# Fitting a minibinder to the loops of Endonuclease V

How does a small helical protein grip a surface where oily side chains, charged groups and exposed backbone lie side by side? It must cover the nonpolar parts while finding partners for any polar groups it takes away from water. This is the problem posed by a site on Endonuclease V from Candidatus Naiadarchaeales. Nothing here has been measured: every structure and every change in binding is a model's prediction.

Target sequence: MEELFPQKLTLKEANEFQDKLAARLILEDDLNDSIEKIGAATMHTRGDFITISAAIFKTDSDLKKFEIIDKNIVREKSPFPAVPGLESFRDGEILTRILRGFSKPDLFFIEGHGVNHPHKLGLASHVGLALDLPTIAVSRDFIAGRIQTVDGKDAIVENGEARGAILKSGTLKIYVSPGHRISWQTAFELAKKCTKSIYPEPLKIVQQNMIEAINSAVKT

Starting binder: MKEEDLKELKRAYAKVTGNGYLTDQDKEDLKSFARFVREQIARGEDVPDFKALLKALEKAIAE

The predicted pose of the binder on its target:
């Protein structure tokens, strides 16, 4: 019915498509009050191939214990080239298909960008629309906006709009942005609650799983 | 097309090459990006700008 990951686009067509979809984002809280299952996904790209590591976790009320109840690691040829700002066309269809194969979590943490993106449609936002689920983006890369202190948080602001926040751990920083069906404040607080050191634990675990899978393939 | 979009592409390219050293992974990403740029040129999109970008990408890949 609706094509959410079109191929063979000009740059202009891709950016126009991003702008159109970004207008459909819900950037206020529309998620369960009780968070019991959390999904997470990370990606590694080598040439035209992408490795995705994803899992669903059962968690406790404090968001401190995470037990894997579903996981998958796949390597596939990406349907779209590696173009800065168009990462969701590279990664999003494959990721959406994988995540649809899991039991439904209350939210997904996705390594990448969310609404804090030049066209307000980073990977987490694009995938969040496709799944119709709350998504939170977490990245080590700062790509847009200005930092302003808002209610004790280092918010990321663009065009008078808060689009994310910085989570600090010592000298290290990560950038949190809402994807879909969540406010920037709740995205930050959930990312913070799930973090023991520098990264939300679900993302840390799927990143470790990915690294181990890649290392095992190389050692054979 | 939009000046801001092309500026963002050039900024992302400069970030990769501005490290002064390209890993094999960096070169694979640049080759993928160059393929996209060639497709834009073939479709007649902003040809002078994309030709200049392609030349810079090809130089970085060869180094």

The binder has 63 residues and three helices. Each step makes one or more substitutions in the best design so far and is judged against that design.

## Helix 2 and the neighboring helix 3

The first step is R35D, in helix 2. All told, this variant is predicted to bind the target more weakly. Binder R35 forms a salt bridge with target D48, whereas the aspartate variant has no reliable placement on the target. The likely cause is that attraction gives way to repulsion between like charges. R35 stays.

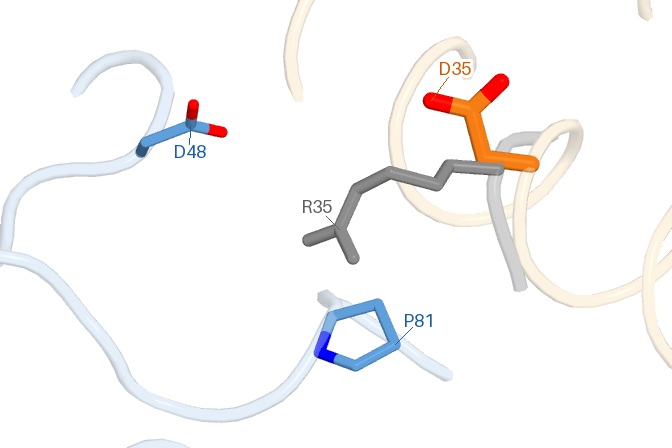
R35D beside target D48 and P81, with the old side chain in gray, the new one in orange and target residues in blue. These views use one predicted model apiece and draw its polar contacts as dashes; some don't hold up in repeat predictions, and the text doesn't count them.

Next door comes F36V. Basically, it pushes predicted binding sharply downward. Binder F36 nestles among target L11, F80, P81, V83 and L86, a hydrophobic patch where a helix meets a loop. With valine, the model cannot settle on a complex. This short, branched side chain probably fails to reach across the patch.

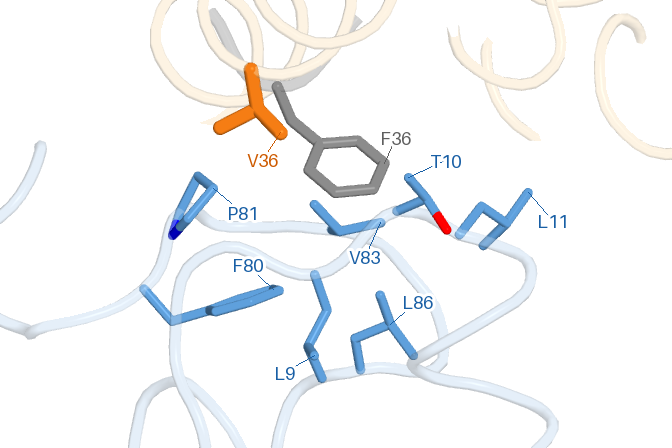
F36V, overlaid on the earlier pose, with target L11, F80, P81, V83 and L86.

F36W tries a larger ring at the same position. Our model estimates that it diminishes binding. The variant's position on the target is uncertain, so there are no new contacts to inspect. Tryptophan may be too bulky for this space, though it costs less than valine. F36 remains.

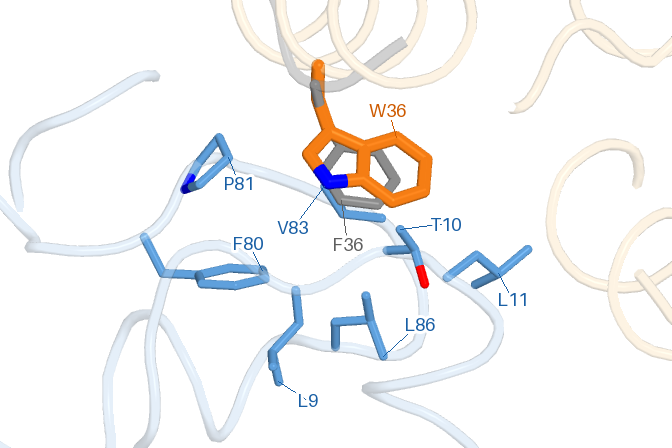
F36W among target L11, F80, P81, V83 and L86.

In helix 3, the substitution is F50D. All told, the variant is expected to bind far more weakly. Binder F50 rests against target L11, and with aspartate no dependable complex emerges. A charge is a poor neighbor for leucine, and losing the ring might also loosen the binder's own fold. The starting design still stands.

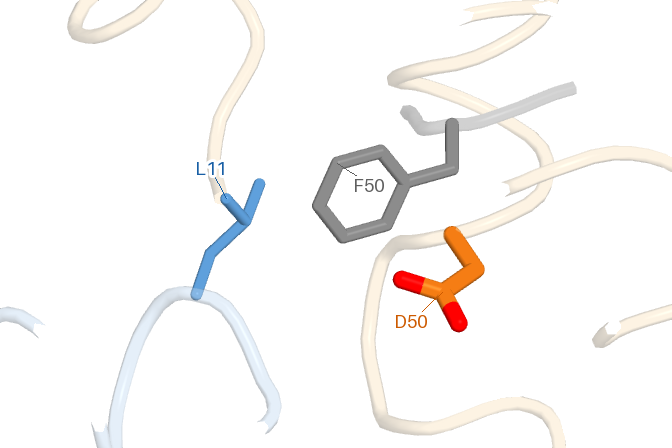
F50D next to target L11.

## The target's strand and turn, T45 to G47

Back in helix 2, D29N swaps an acid for its amide. Basically, this moves computed binding upward. Binder D29 only grazes target T45, G47 and A82, while N29 forms a hydrogen bond with the backbone of G47. Asparagine can donate hydrogen bonds and is easier to take out of water than aspartate, which plausibly suits this exposed backbone. N29 is carried forward.

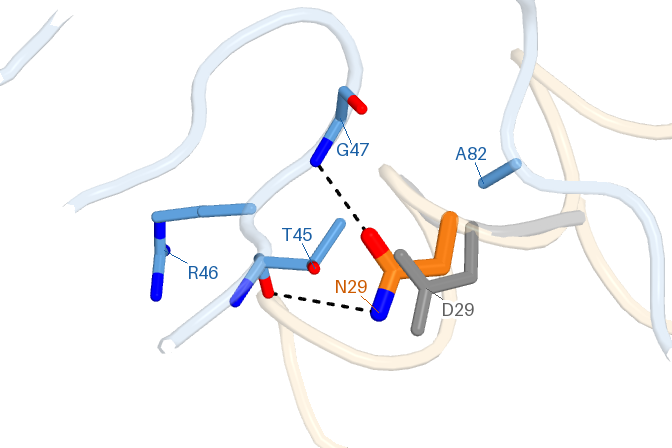
D29N with target T45, R46, G47 and A82.

One helical turn away is Q25T. Our model estimates that it boosts binding. Binder Q25 hydrogen-bonds to the backbone of target T45 and leans on R46. Threonine still leans on R46 but makes its hydrogen bond there instead. The shorter side chain may give up less freedom on binding. T25 joins the best design so far.

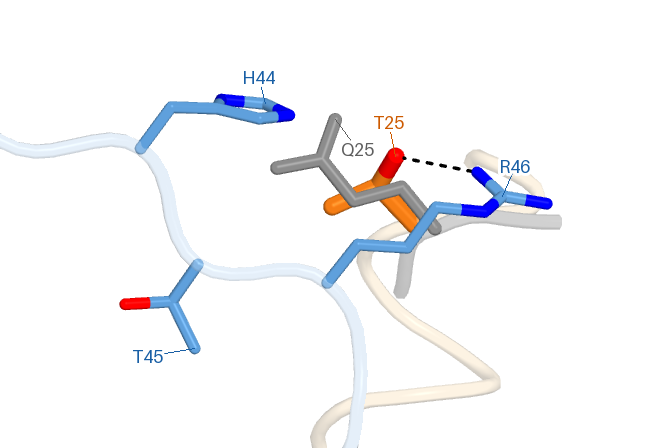
Q25T alongside target H44, T45 and R46.

The next step combines E28K and N29R in helix 2 with F50M in helix 3. All told, the modelled variant binds much more weakly. Beforehand, binder E28 touches target R46, N29 bonds to G47 and F50 covers L11; afterward, the binder cannot be placed with confidence. New positive charges near target R46 could be responsible, but their effect cannot be separated from that of the lost ring. None is kept.

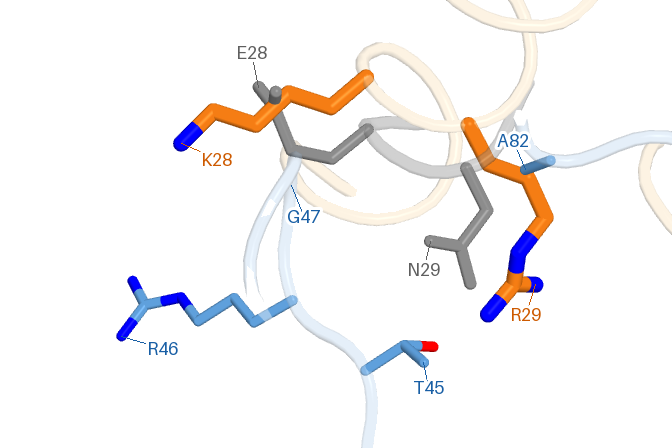
N29R and E28K near target T45, R46, G47 and A82.

## The patch around target L11 and its flanks

A12V, F36Y and F50W together enlarge a side chain in each helix. Basically, they send predicted binding steeply downward. Binder V12 and W50 keep their predecessors' contacts with target P84 and L11, respectively. Y36 gains hydrogen bonds to the backbone of target L9 and L11 but stops packing against L11 and F80. Nearby, binder Q40 loses its bond to the L11 backbone, and R43 loses both its contact with target T10 and its salt bridge to E13. New hydrogen bonds do not guarantee a better fit, and the set is dropped with no single culprit identified.

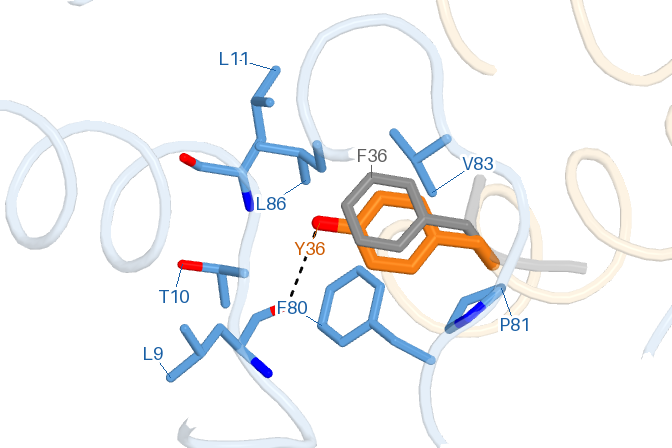
F36Y with target L9, L11, F80, P81 and V83.

Next, T25Q and N29S in helix 2 accompany D46N in a binder loop. Our model estimates that they greatly diminish binding. Q25 returns to the target T45 backbone but gives up R46. S29 loses the bond to G47 and merely brushes A82, while binder S32 also loses touch with G47. Binder position 46 has no lasting target contact in either form. Serine may be too short to replace asparagine, although this step does not isolate it. All three are discarded.

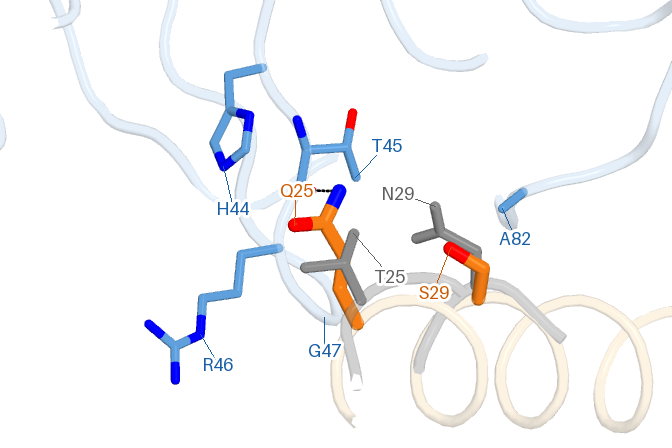
T25Q and N29S facing target T45, R46, G47 and A82.

F36M puts a flexible chain in place of the helix 2 ring. All told, this variant is predicted to bind far more weakly. In the best design so far, F36 contacts target L11, F80, P81 and V83; methionine yields no convincing arrangement. Taken with valine and tryptophan, this suggests that the patch selects for shape as well as oiliness. F36 is retained.

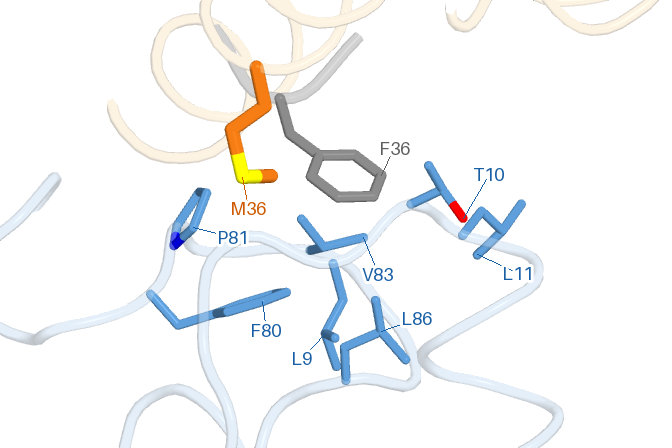
F36M, superimposed on the earlier pose, amid target L11, F80, P81 and V83.

Another step joins L6A in helix 1 with F33K and Q40T in helix 2. Basically, expected binding falls a long way, and the complex becomes uncertain. Before the change, binder L6 skims target L11, F33 covers V83 and P84, and Q40 lies against T10 while bonding to the L11 backbone. Lysine would bring charge to a nonpolar surface, and threonine may lack glutamine's reach. Any of the three could contribute, and none is adopted.

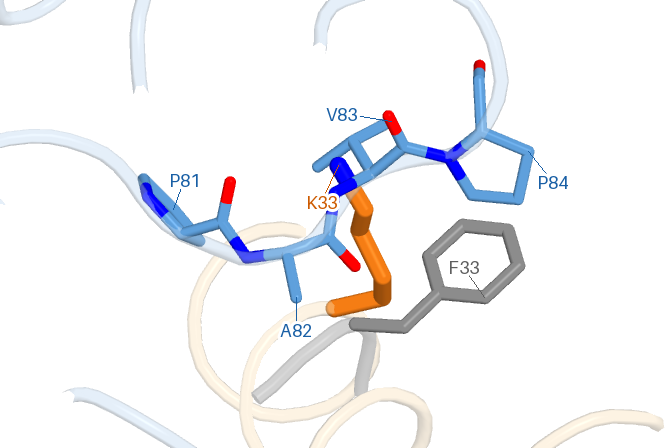
F33K, overlaid on the earlier pose, by target P81, A82, V83 and P84.

## Helix 1 and target P84 and P118

E8F in helix 1 is paired with the loop substitution D46N. Our model estimates that the pair boosts binding greatly. Binder E8 touches target P118, whereas F8 spreads across P84, G85 and P118. Binder F36 also regains contact with target L86, while position 46 still has no steady partner. Aromatic rings sit well against proline and the open backbone of glycine, which offers a plausible explanation, but neither substitution is tested alone. Both are carried forward.

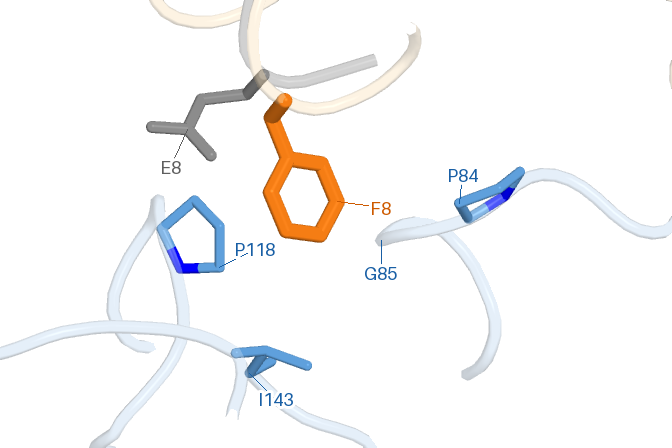
E8F with target P84, G85, P118 and I143.

D5S and F8L in helix 1 then come with Q40L in helix 2. All told, the variant is computed to bind much more weakly. The replaced residues supplied D5's hydrogen bond to target H119, F8's cover over the prolines and Q40's bond to the L11 backbone. Without them, the model finds no trustworthy binding position. The loss cannot be apportioned, and the set is rejected.

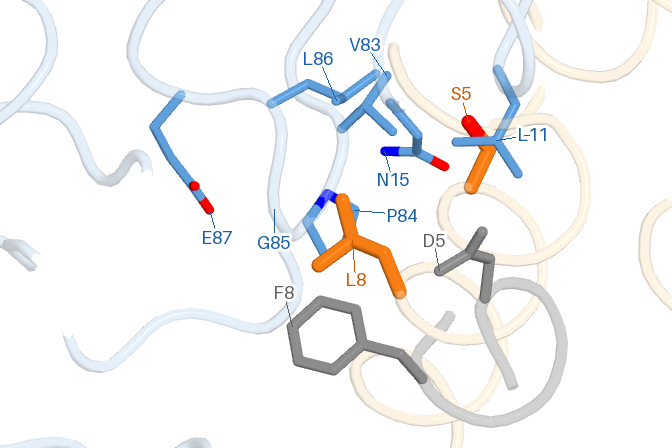
F8L and D5S, superimposed on the earlier pose, with target L11, N15, P84 and G85.

K7E reverses a charge on helix 1. Basically, it leaves predicted binding about where it was. Neither lysine nor glutamate makes a lasting contact with the target, which probably explains the indifference. K7 stays.

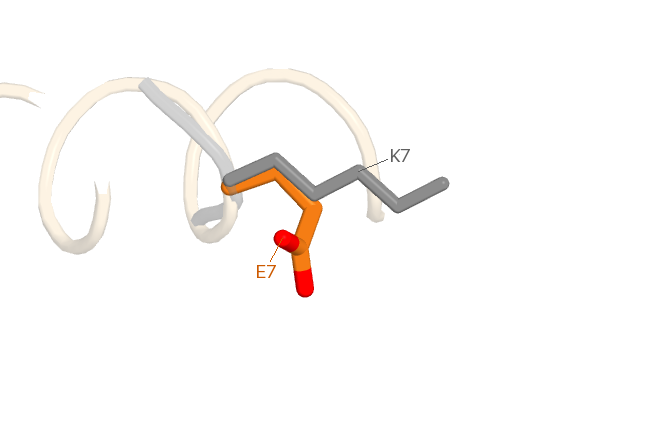
K7E on the binder, with no target residue near enough to draw.

## Along helices 1 and 2

Y13L in helix 1 is combined with D24E and T25Q in helix 2. Our model estimates that together they strengthen binding. Binder position 13 has no steady target contact before or after, and position 24 only grazes target R46 either way. Q25 trades threonine's hydrogen bond to R46 for one to the T45 backbone, this time still resting on R46. Elsewhere, binder K15 gains a bond to the backbone of target F142. Since threonine earlier outperformed glutamine as a lone substitution, the contacts do not clearly explain this gain. All three are kept.

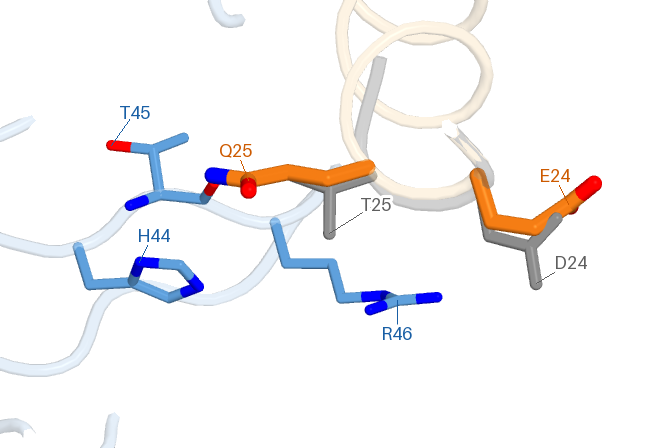
T25Q and D24E beside target H44, T45 and R46.

E24D, N29D and F36L all fall in helix 2. All told, this variant is predicted to bind far more weakly. Binder E24 has little contact to lose, but N29 now bonds to the backbone of target T45 and G47, and F36 spans the hydrophobic patch. Their replacements give no well-defined complex. The result agrees with earlier steps at positions 29 and 36 without showing which matters more, and the variant is set aside.

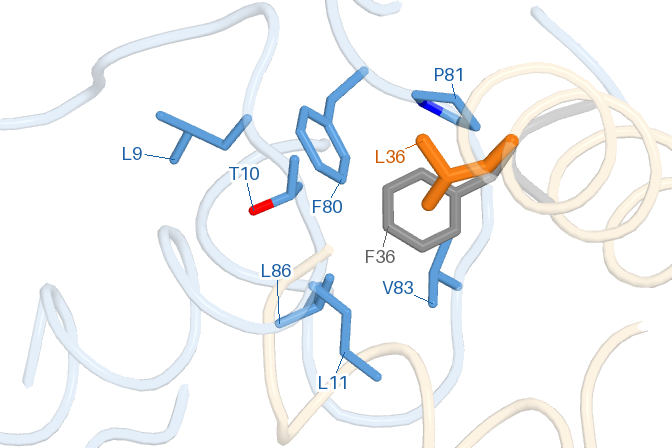
F36L, overlaid on the earlier pose, among target L11, F80, P81, V83 and L86.

## The whole interface

The best design overall carries E8F, Y13L, D24E, D29N and D46N, with position 25 back at glutamine. Its interface is modelled with confidence, and its predicted binding is far better than that of the starting design.

Final binder: MKEEDLKFLKRALAKVTGNGYLTEQDKENLKSFARFVREQIARGENVPDFKALLKALEKAIAE

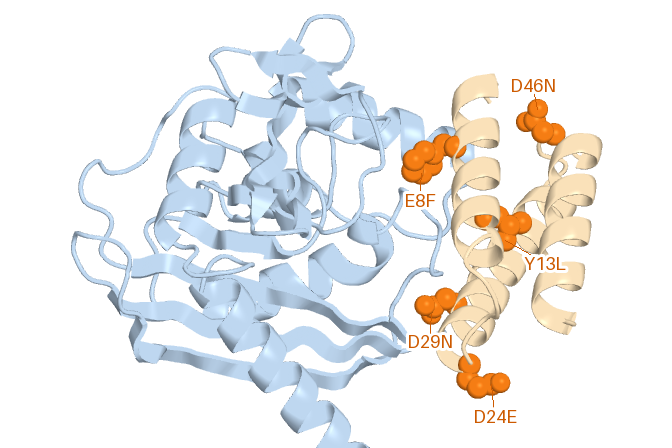
The final complex, with the target in pale blue, the binder in pale orange and side chains that differ from the start as orange spheres.

The predictions favor a binder with a closely fitted nonpolar center. Phenylalanine at position 36 suits the patch around target L11 and V83, supported by F50 against L11 and F33 against V83 and P84. An aromatic ring at position 8, over target P84 and P118, accompanies the largest gain.

Around that center, they favor polar side chains with specific partners: a neutral amide at binder position 29 for the target's T45 and G47 backbone, and a positive charge at 35 for target D48. Binder D5 and Q40 also supply hydrogen bonds, though neither is tested alone, and position 25 can use threonine or glutamine depending on context. The predictions argue against shrinking or enlarging F36, placing acids at positions 29, 35 or 50 and, less certainly, bringing positive charge up to target R46 or onto the nonpolar loop.